The binder covers a patch of 8-oxo-dGTP diphosphatase from Granulosicoccus that takes in a loop, the helix after it and neighboring strands, mixing charged side chains with nonpolar ones. The binder is an antibody Fv, with its heavy chain (HC) and light chain (LC) each numbered sequentially. Residues without a chain label belong to the target. All structures and binding effects here are inferred by computation, not observed.

Target sequence: MKTIDVVAGVIFNGSGDKVLLALRKPEQHQGNRWEFPGGKLEAGEALQDGLVRELQEEIGIVVTQCQPRTIIEHSYPDKQVRLHFWDVTAFEGEPAGCEGQTLRWLALAELGALEFPEANQAIVNELLAAAIK

Starting design: VH: EVQLQESGPSLVKPSQTLSLTCSVTGDSVTRSSWSWIRKFPGNKLEYMGYISIRGLTNYHPSLKSRISITRDTSKNQYYLQLNSVTTEDTATYYCASLGPGVWGAGTTVTVSS VL: DIVLTQSPATLSVTPGDSVSLSCRASQSILEYLHWYQQKSHESPRLLIKYAKDLESGIPSRFSGSGSGTDFTLSINSVETEDFGMYFCQQDATRLFTFGGGTKLEIK

The two are predicted to dock like this:
């Protein structure tokens, strides 16, 4: 069983109290799920390079400051996924759904109101816990 | 299976430019990111820099003013150029895939008058 | 810079012994730590990636553990082919760094 590496951005607004989420179109594979913007790492691609590339392609921003946050491994019936979550704390440009996805800034405290894939529940719980402090 | 082989001079004089070649077999040089790493006498390892899949480079800050990493798709090779060498650049130089992966066998370069 | 400190510098053992090699990071690197083996006159060989993931083709007597700042490479029942140098390496940032190494030697 092959492990697929995915990089995703936990993208903070200027005040740090909101994160940017994407909702895939209903007609796409596994549409109508909220997700952190990101995508598959290309072969031999450095994680930060992949993060910068994916966020430029999907939401049109140029990441200027980021760091690793957590790694989450999840098994599906047909594959294993290693999710590399990176905090994005500075960027240039205005986020836009360059692939037709809907983007939404959401306050950290409100993350529990949205449905996320099971693989993302650990990161959502981590972010919620930080907001309550 | 990917294989990497370094080639270049074993002796370079101070103030000259060190030029090394990495020949890549078993994969295309454009399908991965590739690095140069050196091992000093005493077994200390240093990442020197890399060239990404997109052809962008990232260099160790201490080397940034004198290092260049390039690639040639038609020859399936990538290169290290290190300008203005001193005896402190004496090391075994490795080409390697970026991140966890495969390394070449290494080539020892001595910088001496 | 993230400094990786490996200990001990040298570990002398008899084949059949079980050993643990330590790598400590100067700040959290999560699980972005990889272990390499280098025997004399050979290229380094990847053993473990992401702290605990055994690379394909590496014997199961090798295992890795740890997260954050403290990491361990374990070899259960050392074999004569295992003697050599062991390095940890981190890629949590674009400035990749290596530990100073542990020499595993006979006796």
């Amino acid at each position: 069983m092959k492990t697929i590496d995915v990089v995703a951005g936990v993208i903070f607004n200027g005040s740090g109290d909101k994160v940017l989420l994407a909702l895939r179109k209903p007609e796409q594979h596994q549409g109508n799920r909220w997700e952190f913007p990101g995508g598959k790492l290309e072969a031999g691609e450095a994680l930060q390079d992949g993060l910068v590339r994916e966020l430029q392609e999907e939401i049109g921003i140029v990441v200027t400051q980021c760091q690793p946050r957590t790694i989450i491994e999840h098994s599906y019936p047909d594959k294993q996924v290693r999710l590399h979550f990176w905090d994005v704390t500075a960027f240039e440009g205005e986020p836009a759904g360059c692939e037709g996805q809907t983007l939404r800034w959401l306050a950290l405290a409100e993350l529990g109101a949205l449905e996320f894939p099971e693989a993302n529940q650990a990161i959502v719980n981590e972010l919620l816990a930080a907001a309550i402090k | 299976e990917v294989q990497l082989q370094e080639s270049g001079p074993s002796l370079v004089k101070p103030s000259q430019t060190l030029s090394l070649t990495c020949s890549v077999t078993g994969d295309s040089v454009t399908r991965s990111s590739w690095s140069w790493i050196r091992k000093f006498p005493g077994n200390k390892l240093e990442y020197m820099g890399y060239i990404s899949i997109r052809g962008l480079t990232n260099y160790h800050p201490s080397l940034k003013s004198r290092i260049s990493i390039t690639r040639d798709t038609s020859k399936n090779q990538y290169y290290l150029q290190l300008n203005s060498v001193t005896t402190e650049d004496t090391a075994t130089y490795y080409c390697a895939s970026l991140g966890p992966g495969v390394w070449g066998a290494g080539t020892t370069v001595t910088v001496s008058s | 810079d993230i400094v990786l400190t490996q200990s001990p510098a040298t570990l002398s053992v008899t084949p059949g012994d079980s050993v643990s090699l330590s790598c400590r990071a100067s700040q959290s690197i999560l699980e972005y730590l990889h272990w390499y083996q280098q025997k004399s006159h050979e290229s380094p060989r990847l053993l473990i990636k992401y702290a605990k993931d055994l690379e394909s083709g590496i014997p199961s007597r090798f295992s890795g553990s740890g997260s954050g700042t403290d990491f361990t490479l374990s070899i259960n029942s050392v074999e004569t082919e295992d003697f050599g140098m062991y390095f940890c390496q981190q890629d949590a940032t674009r400035l990749f760094t290596f530990g100073g190494g542990t020499k595993l030697e006979i006796k």

Each trial is compared with the incumbent, the best design up to that point.

## Trial 1

Does changing HC proline 100 to leucine and LC tyrosine 50 to phenylalanine improve predicted binding? Yes, and this becomes the incumbent.

In CDR-H3, the proline has no steady contact, whereas leucine rests against Gly44. In CDR-L2, phenylalanine keeps the tyrosine's packing on Arg82 and His84. The pair wins even though HC Ser33 loses a hydrogen bond to Gly44 and HC Leu98 leaves Ala46.

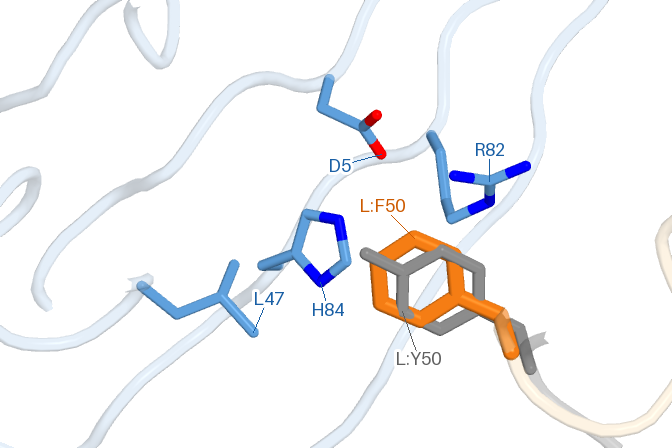
LC tyrosine 50 to phenylalanine near Arg82 and His84, with the old side chain gray, the new one orange and target residues blue. Throughout, dashed lines are the polar contacts of just the one model drawn; some don't hold up in repeat predictions, and the text doesn't count them.

## Trial 2

Is the variant with HC arginine 54 to lysine and HC glycine 99 to alanine a stronger binder, a weaker one or unchanged? Essentially unchanged, by prediction, so the incumbent stays.

Lysine packs against Arg53 and alanine against Gly44, where their predecessors only graze. HC Ser32 also gains a hydrogen bond to Gly44. Extra contacts need not bring an advantage.

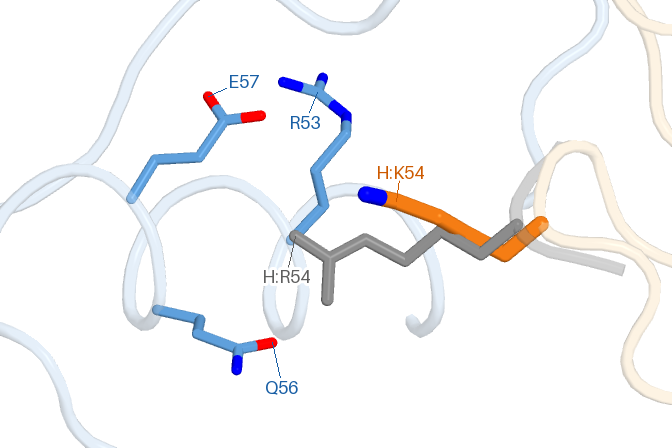
HC arginine 54 to lysine beside Arg53, Gln56 and Glu57.

## Trial 3

With HC isoleucine 53 to asparagine and LC glutamate 31 to tyrosine, does the binder become less sticky? No, it is predicted to be about equally sticky, and neither substitution is kept.

Asparagine trades packing on Glu45 for a hydrogen bond to Glu42. Tyrosine removes a negative charge near Glu73 but only brushes Ile71, while LC Tyr32 loses its packing on His84. Gains and losses may cancel.

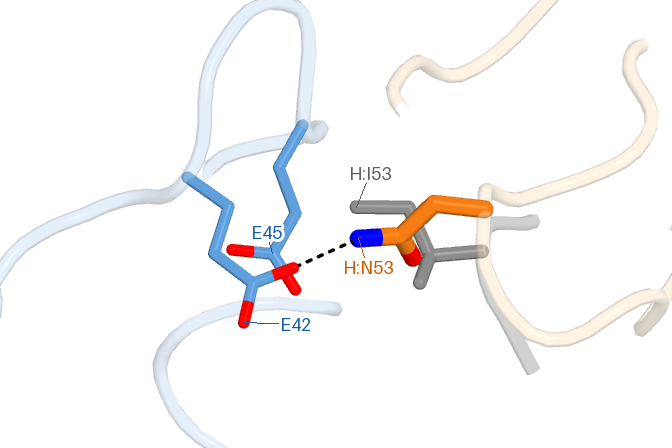
HC isoleucine 53 to asparagine beside Glu42 and Glu45.

## Trial 4

Do LC phenylalanine 50 to serine and LC phenylalanine 96 to isoleucine improve binding? No, predicted binding is far worse, and both are dropped.

The variant cannot be placed reliably on the target. Serine is probably too small to replace a ring lying against Arg82 and His84. LC Phe96, in CDR-L3, scarcely reaches Ala46 but could help support the antibody's loops.

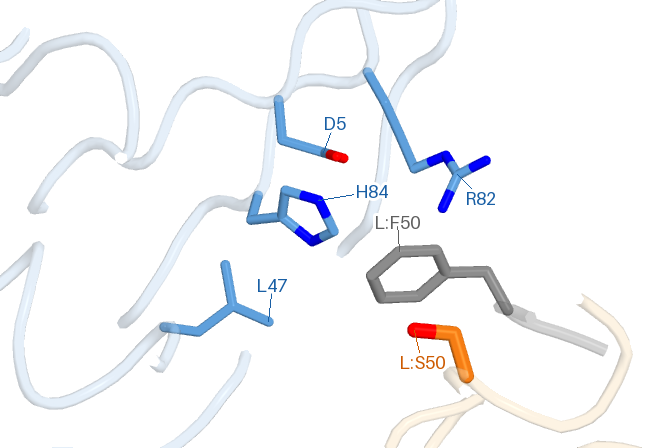
LC phenylalanine 50 to serine near Leu47, Arg82 and His84.

## Trial 5

Where do HC serine 32 to tyrosine and HC serine 52 to aspartate belong: stronger, weaker or no change? Weaker, as modelled, so the incumbent holds.

Tyrosine turns a glancing contact with Ala43 and Gly44 into packing. Aspartate, however, puts a negative charge beside Asp49, which the serine only skims. That repulsion plausibly outweighs the added packing.

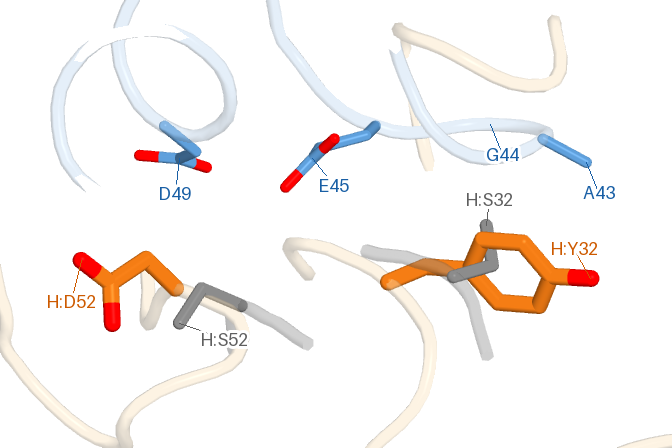
HC serine 32 to tyrosine and HC serine 52 to aspartate near Ala43, Gly44 and Asp49.

## Trial 6

Do HC serine 52 to leucine and LC aspartate 53 to glycine make the binder less sticky? Yes, far less by prediction, and both are discarded.

Leucine presses on Asp49 with no way to hydrogen-bond to it. Glycine ends the aspartate's repulsion with Glu73 but gives up its salt bridge to Arg82, and LC Lys52 loses its bridge to Glu73. Either substitution could be costly.

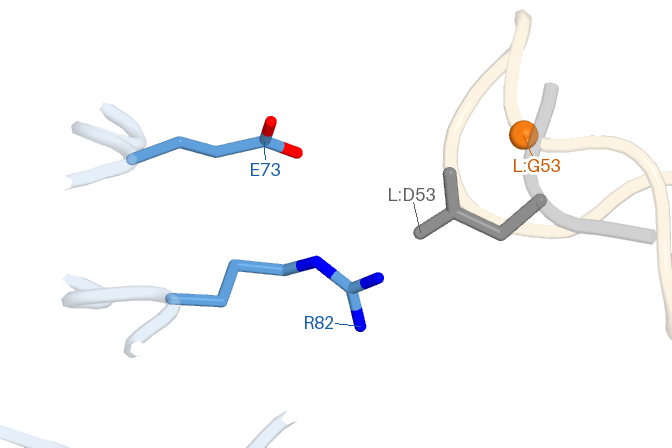
LC aspartate 53 to glycine near Glu73 and Arg82.

## Trial 7

Does changing HC arginine 31 to lysine and LC tyrosine 32 to phenylalanine improve binding? No, the prediction is much worse, and the incumbent remains.

No dependable bound arrangement emerges. The arginine hardly touches Ala43, so suspicion falls on the CDR-L1 tyrosine. It packs against Leu47, Pro68, Ile71 and His84 and hydrogen-bonds to His84 and Trp86, using a hydroxyl that phenylalanine lacks.

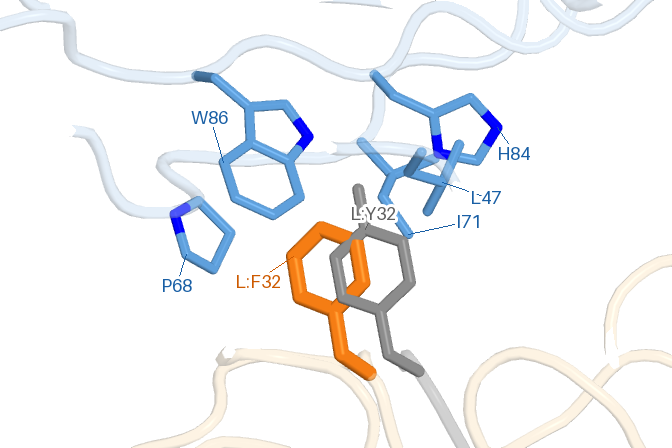
LC tyrosine 32 to phenylalanine among Leu47, Pro68, Ile71, His84 and Trp86.

## Trial 8

Stronger, weaker or unchanged: which describes HC serine 52 to asparagine with LC glutamate 31 to glycine? Stronger, by prediction, and the pair joins the incumbent.

Asparagine packs on Asp49 and hydrogen-bonds to it. Its neutral amide seems to suit this carboxylate better than aspartate or leucine does. Glycine removes the like charge near Glu73, though trial 3 does that too without a net gain. The credit cannot be divided.

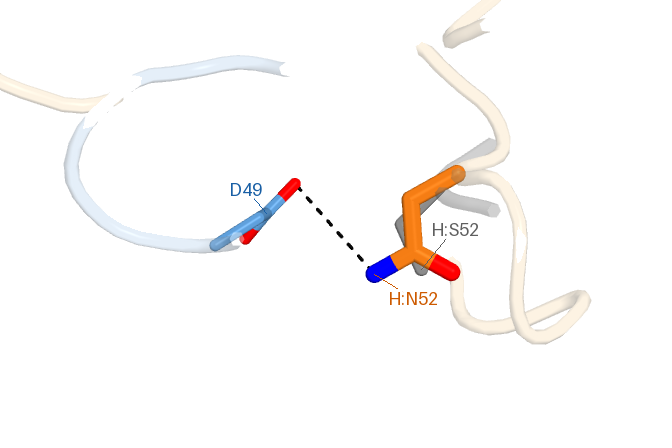
HC serine 52 to asparagine beside Asp49.

## Trial 9

Does LC lysine 49 to aspartate leave the binder less sticky? Yes, it is predicted to be less sticky, so lysine stays.

This framework lysine has no steady target contact, and aspartate only grazes Arg82. The contacts do not explain the loss.

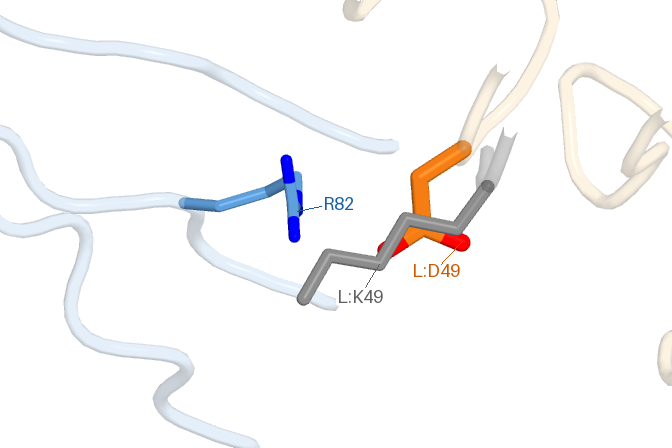
LC lysine 49 to aspartate near Arg82.

## Trial 10

Is binding improved by HC tyrosine 50 to glutamine and LC aspartate 53 to isoleucine? No, it is predicted to worsen, and neither is retained.

Glutamine preserves the hydrogen bond to Asp49 but loses the ring's packing. Isoleucine forfeits the salt bridge to Arg82. Together with trial 6, this suggests the bridge is worth the repulsion from Glu73, although neither trial isolates it.

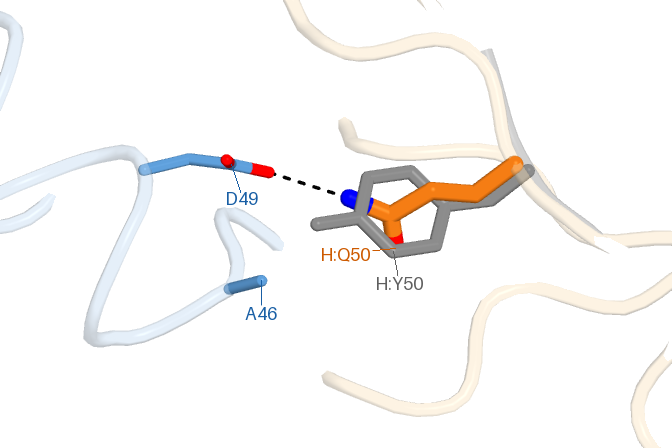
HC tyrosine 50 to glutamine beside Ala46 and Asp49.

## Trial 11

Does HC arginine 54 to tyrosine give a stronger binder, a weaker one or no change? A weaker one, as computed, so arginine stays.

Both side chains lie against Arg53, but tyrosine loses the hydrogen bond to Gln56, and HC Ile53 comes away from Glu42. Since lysine is tolerated in trial 2, this CDR-H2 position may prefer a long, positive side chain.

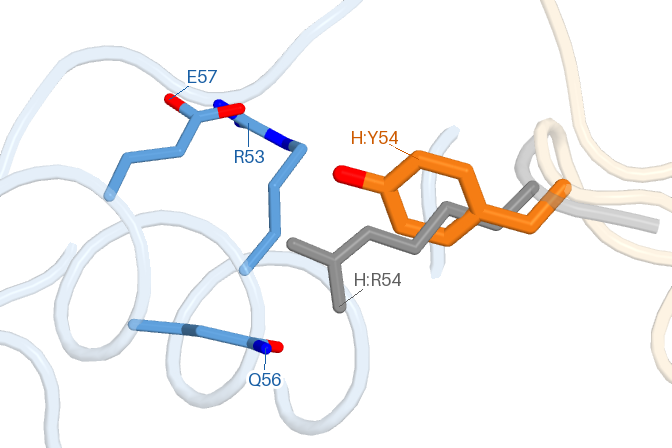
HC arginine 54 to tyrosine beside Arg53, Gln56 and Glu57.

## Trial 12

With HC glycine 99 to aspartate and LC tyrosine 32 to proline, is the binder less sticky? Yes, the predicted drop is large, and both are rejected.

The model finds no convincing placement. Proline can supply neither the tyrosine's broad packing nor its hydrogen bonds to His84 and Trp86. Aspartate may add trouble by bringing charge toward the acidic loop around Gly44.

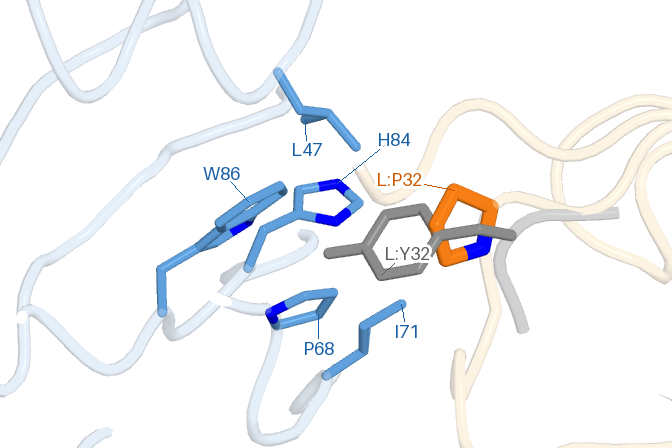
LC tyrosine 32 to proline among Leu47, Pro68, Ile71, His84 and Trp86.

## Trial 13

Does LC alanine 92 to proline improve binding? No, it is predicted to be roughly neutral, and alanine remains.

In CDR-L3, proline firms up a faint contact with Pro68, but LC Tyr32 loses its hydrogen bond to Trp86. One effect may offset the other.

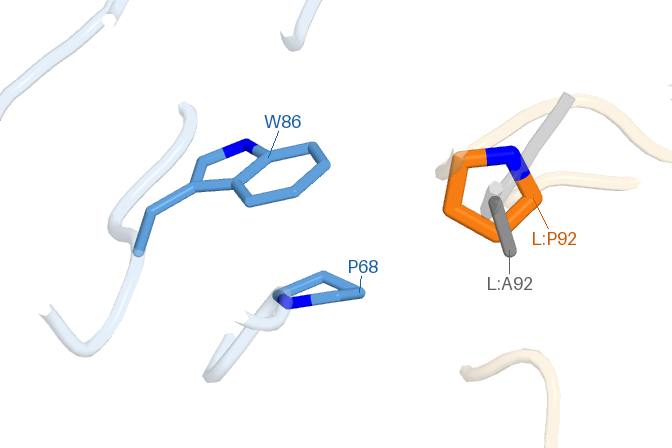
LC alanine 92 to proline beside Pro68 and Trp86.

## Trial 14

How would you sort HC glycine 99 to serine with LC phenylalanine 50 to tyrosine: stronger, weaker or unchanged? Weaker, by prediction, so the incumbent stands.

Serine adds packing and a hydrogen bond to the Gly44 backbone, while tyrosine keeps the contacts with Arg82 and His84. Nothing here explains the decline, though it fits with trial 1 in hinting that the hydroxyl at LC position 50 is unhelpful.

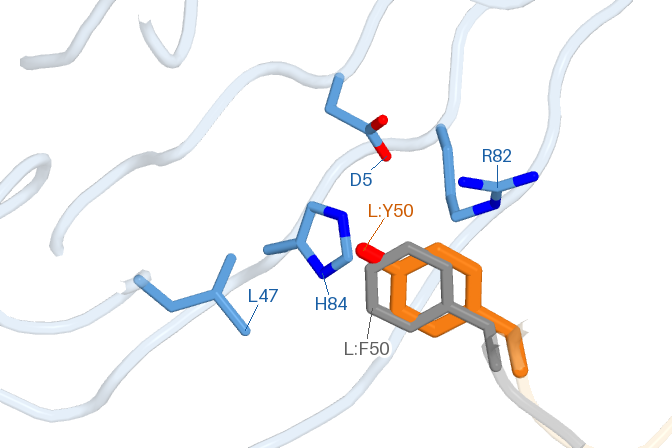
LC phenylalanine 50 to tyrosine near Arg82 and His84.

## Trial 15

Do HC glycine 99 to threonine and LC tyrosine 32 to phenylalanine reduce stickiness? Yes, sharply in the model, and neither is carried forward.

Threonine hydrogen-bonds to the Gly44 backbone and packs from Gly44 to Ala46, although HC Leu100 leaves Ala43. Phenylalanine still meets Leu47, Pro68 and Ile71 but loses all hold on His84 and Trp86. As in trial 7, the missing hydroxyl is a likely cause.

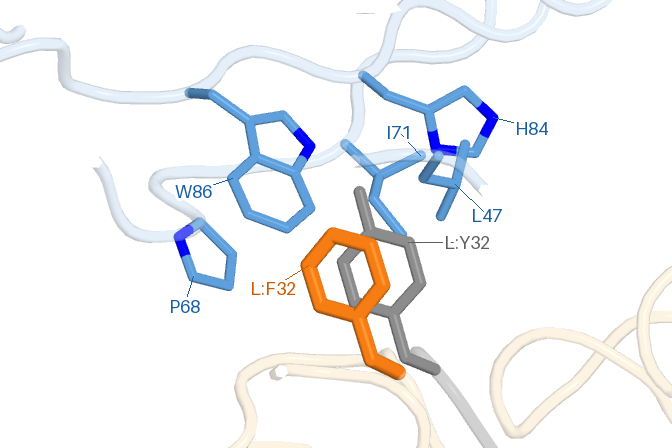
LC tyrosine 32 to phenylalanine with Leu47, Pro68, Ile71, His84 and Trp86.

## Trial 16

Does LC leucine 30 to alanine improve predicted binding? Yes, and this variant becomes the incumbent.

Alanine keeps Pro68 but gives up Arg69, and HC Asn52 stops packing on Asp49. Meanwhile, LC Phe50 gains Leu47 and Ile71, and LC Ala92 gains Pro68. The smaller side chain may let the light chain settle closer.

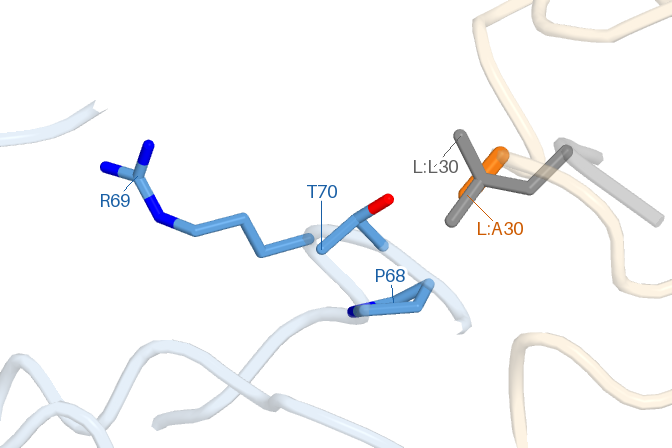
LC leucine 30 to alanine beside Pro68, Arg69 and Thr70.

## What the target wants

The best design comes from trial 16 and carries HC Asn52 and Leu100 with LC Ala30, Gly31 and Phe50. It is predicted to bind far better than the start, through a confidently modelled interface.

Final design: VH: EVQLQESGPSLVKPSQTLSLTCSVTGDSVTRSSWSWIRKFPGNKLEYMGYINIRGLTNYHPSLKSRISITRDTSKNQYYLQLNSVTTEDTATYYCASLGLGVWGAGTTVTVSS VL: DIVLTQSPATLSVTPGDSVSLSCRASQSIAGYLHWYQQKSHESPRLLIKFAKDLESGIPSRFSGSGSGTDFTLSINSVETEDFGMYFCQQDATRLFTFGGGTKLEIK

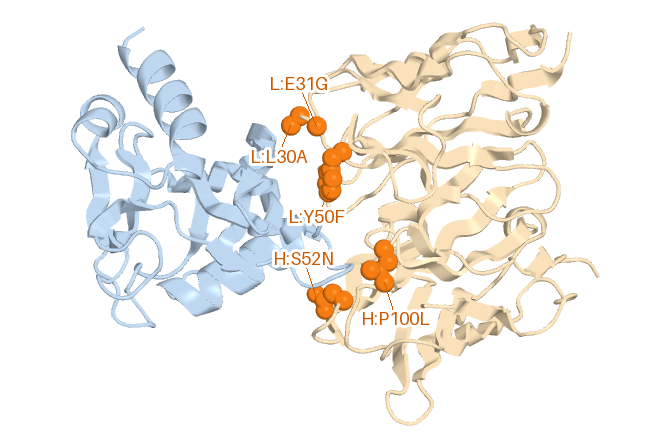
The whole final complex, with the target pale blue, the binder pale orange and side chains that differ from the start as orange spheres.

On the light chain, the predictions favor aromatic rings over the patch around Leu47, Ile71 and His84. LC position 32 appears to need tyrosine, with its hydrogen bonds to His84 and Trp86, while LC position 50 does best with phenylalanine. A small residue suits LC position 30 against Pro68, and salt bridges join LC Asp53 to Arg82 and LC Arg94 to Asp49.

On the heavy chain, they favor neutral hydrogen-bond donors near Asp49, as in HC Tyr50 and Asn52. HC Arg54 reaches Glu57 with its positive charge, and HC Leu100 covers Ala43 and Gly44.

The predictions discourage replacing LC Tyr32, shrinking LC Phe50, placing an acid beside Asp49 or surrendering the Arg82 bridge. No variant that enlarges HC Gly99 comes out ahead, even when it adds contacts. Most of these lessons rest on paired substitutions, so they are firmest where several trials agree.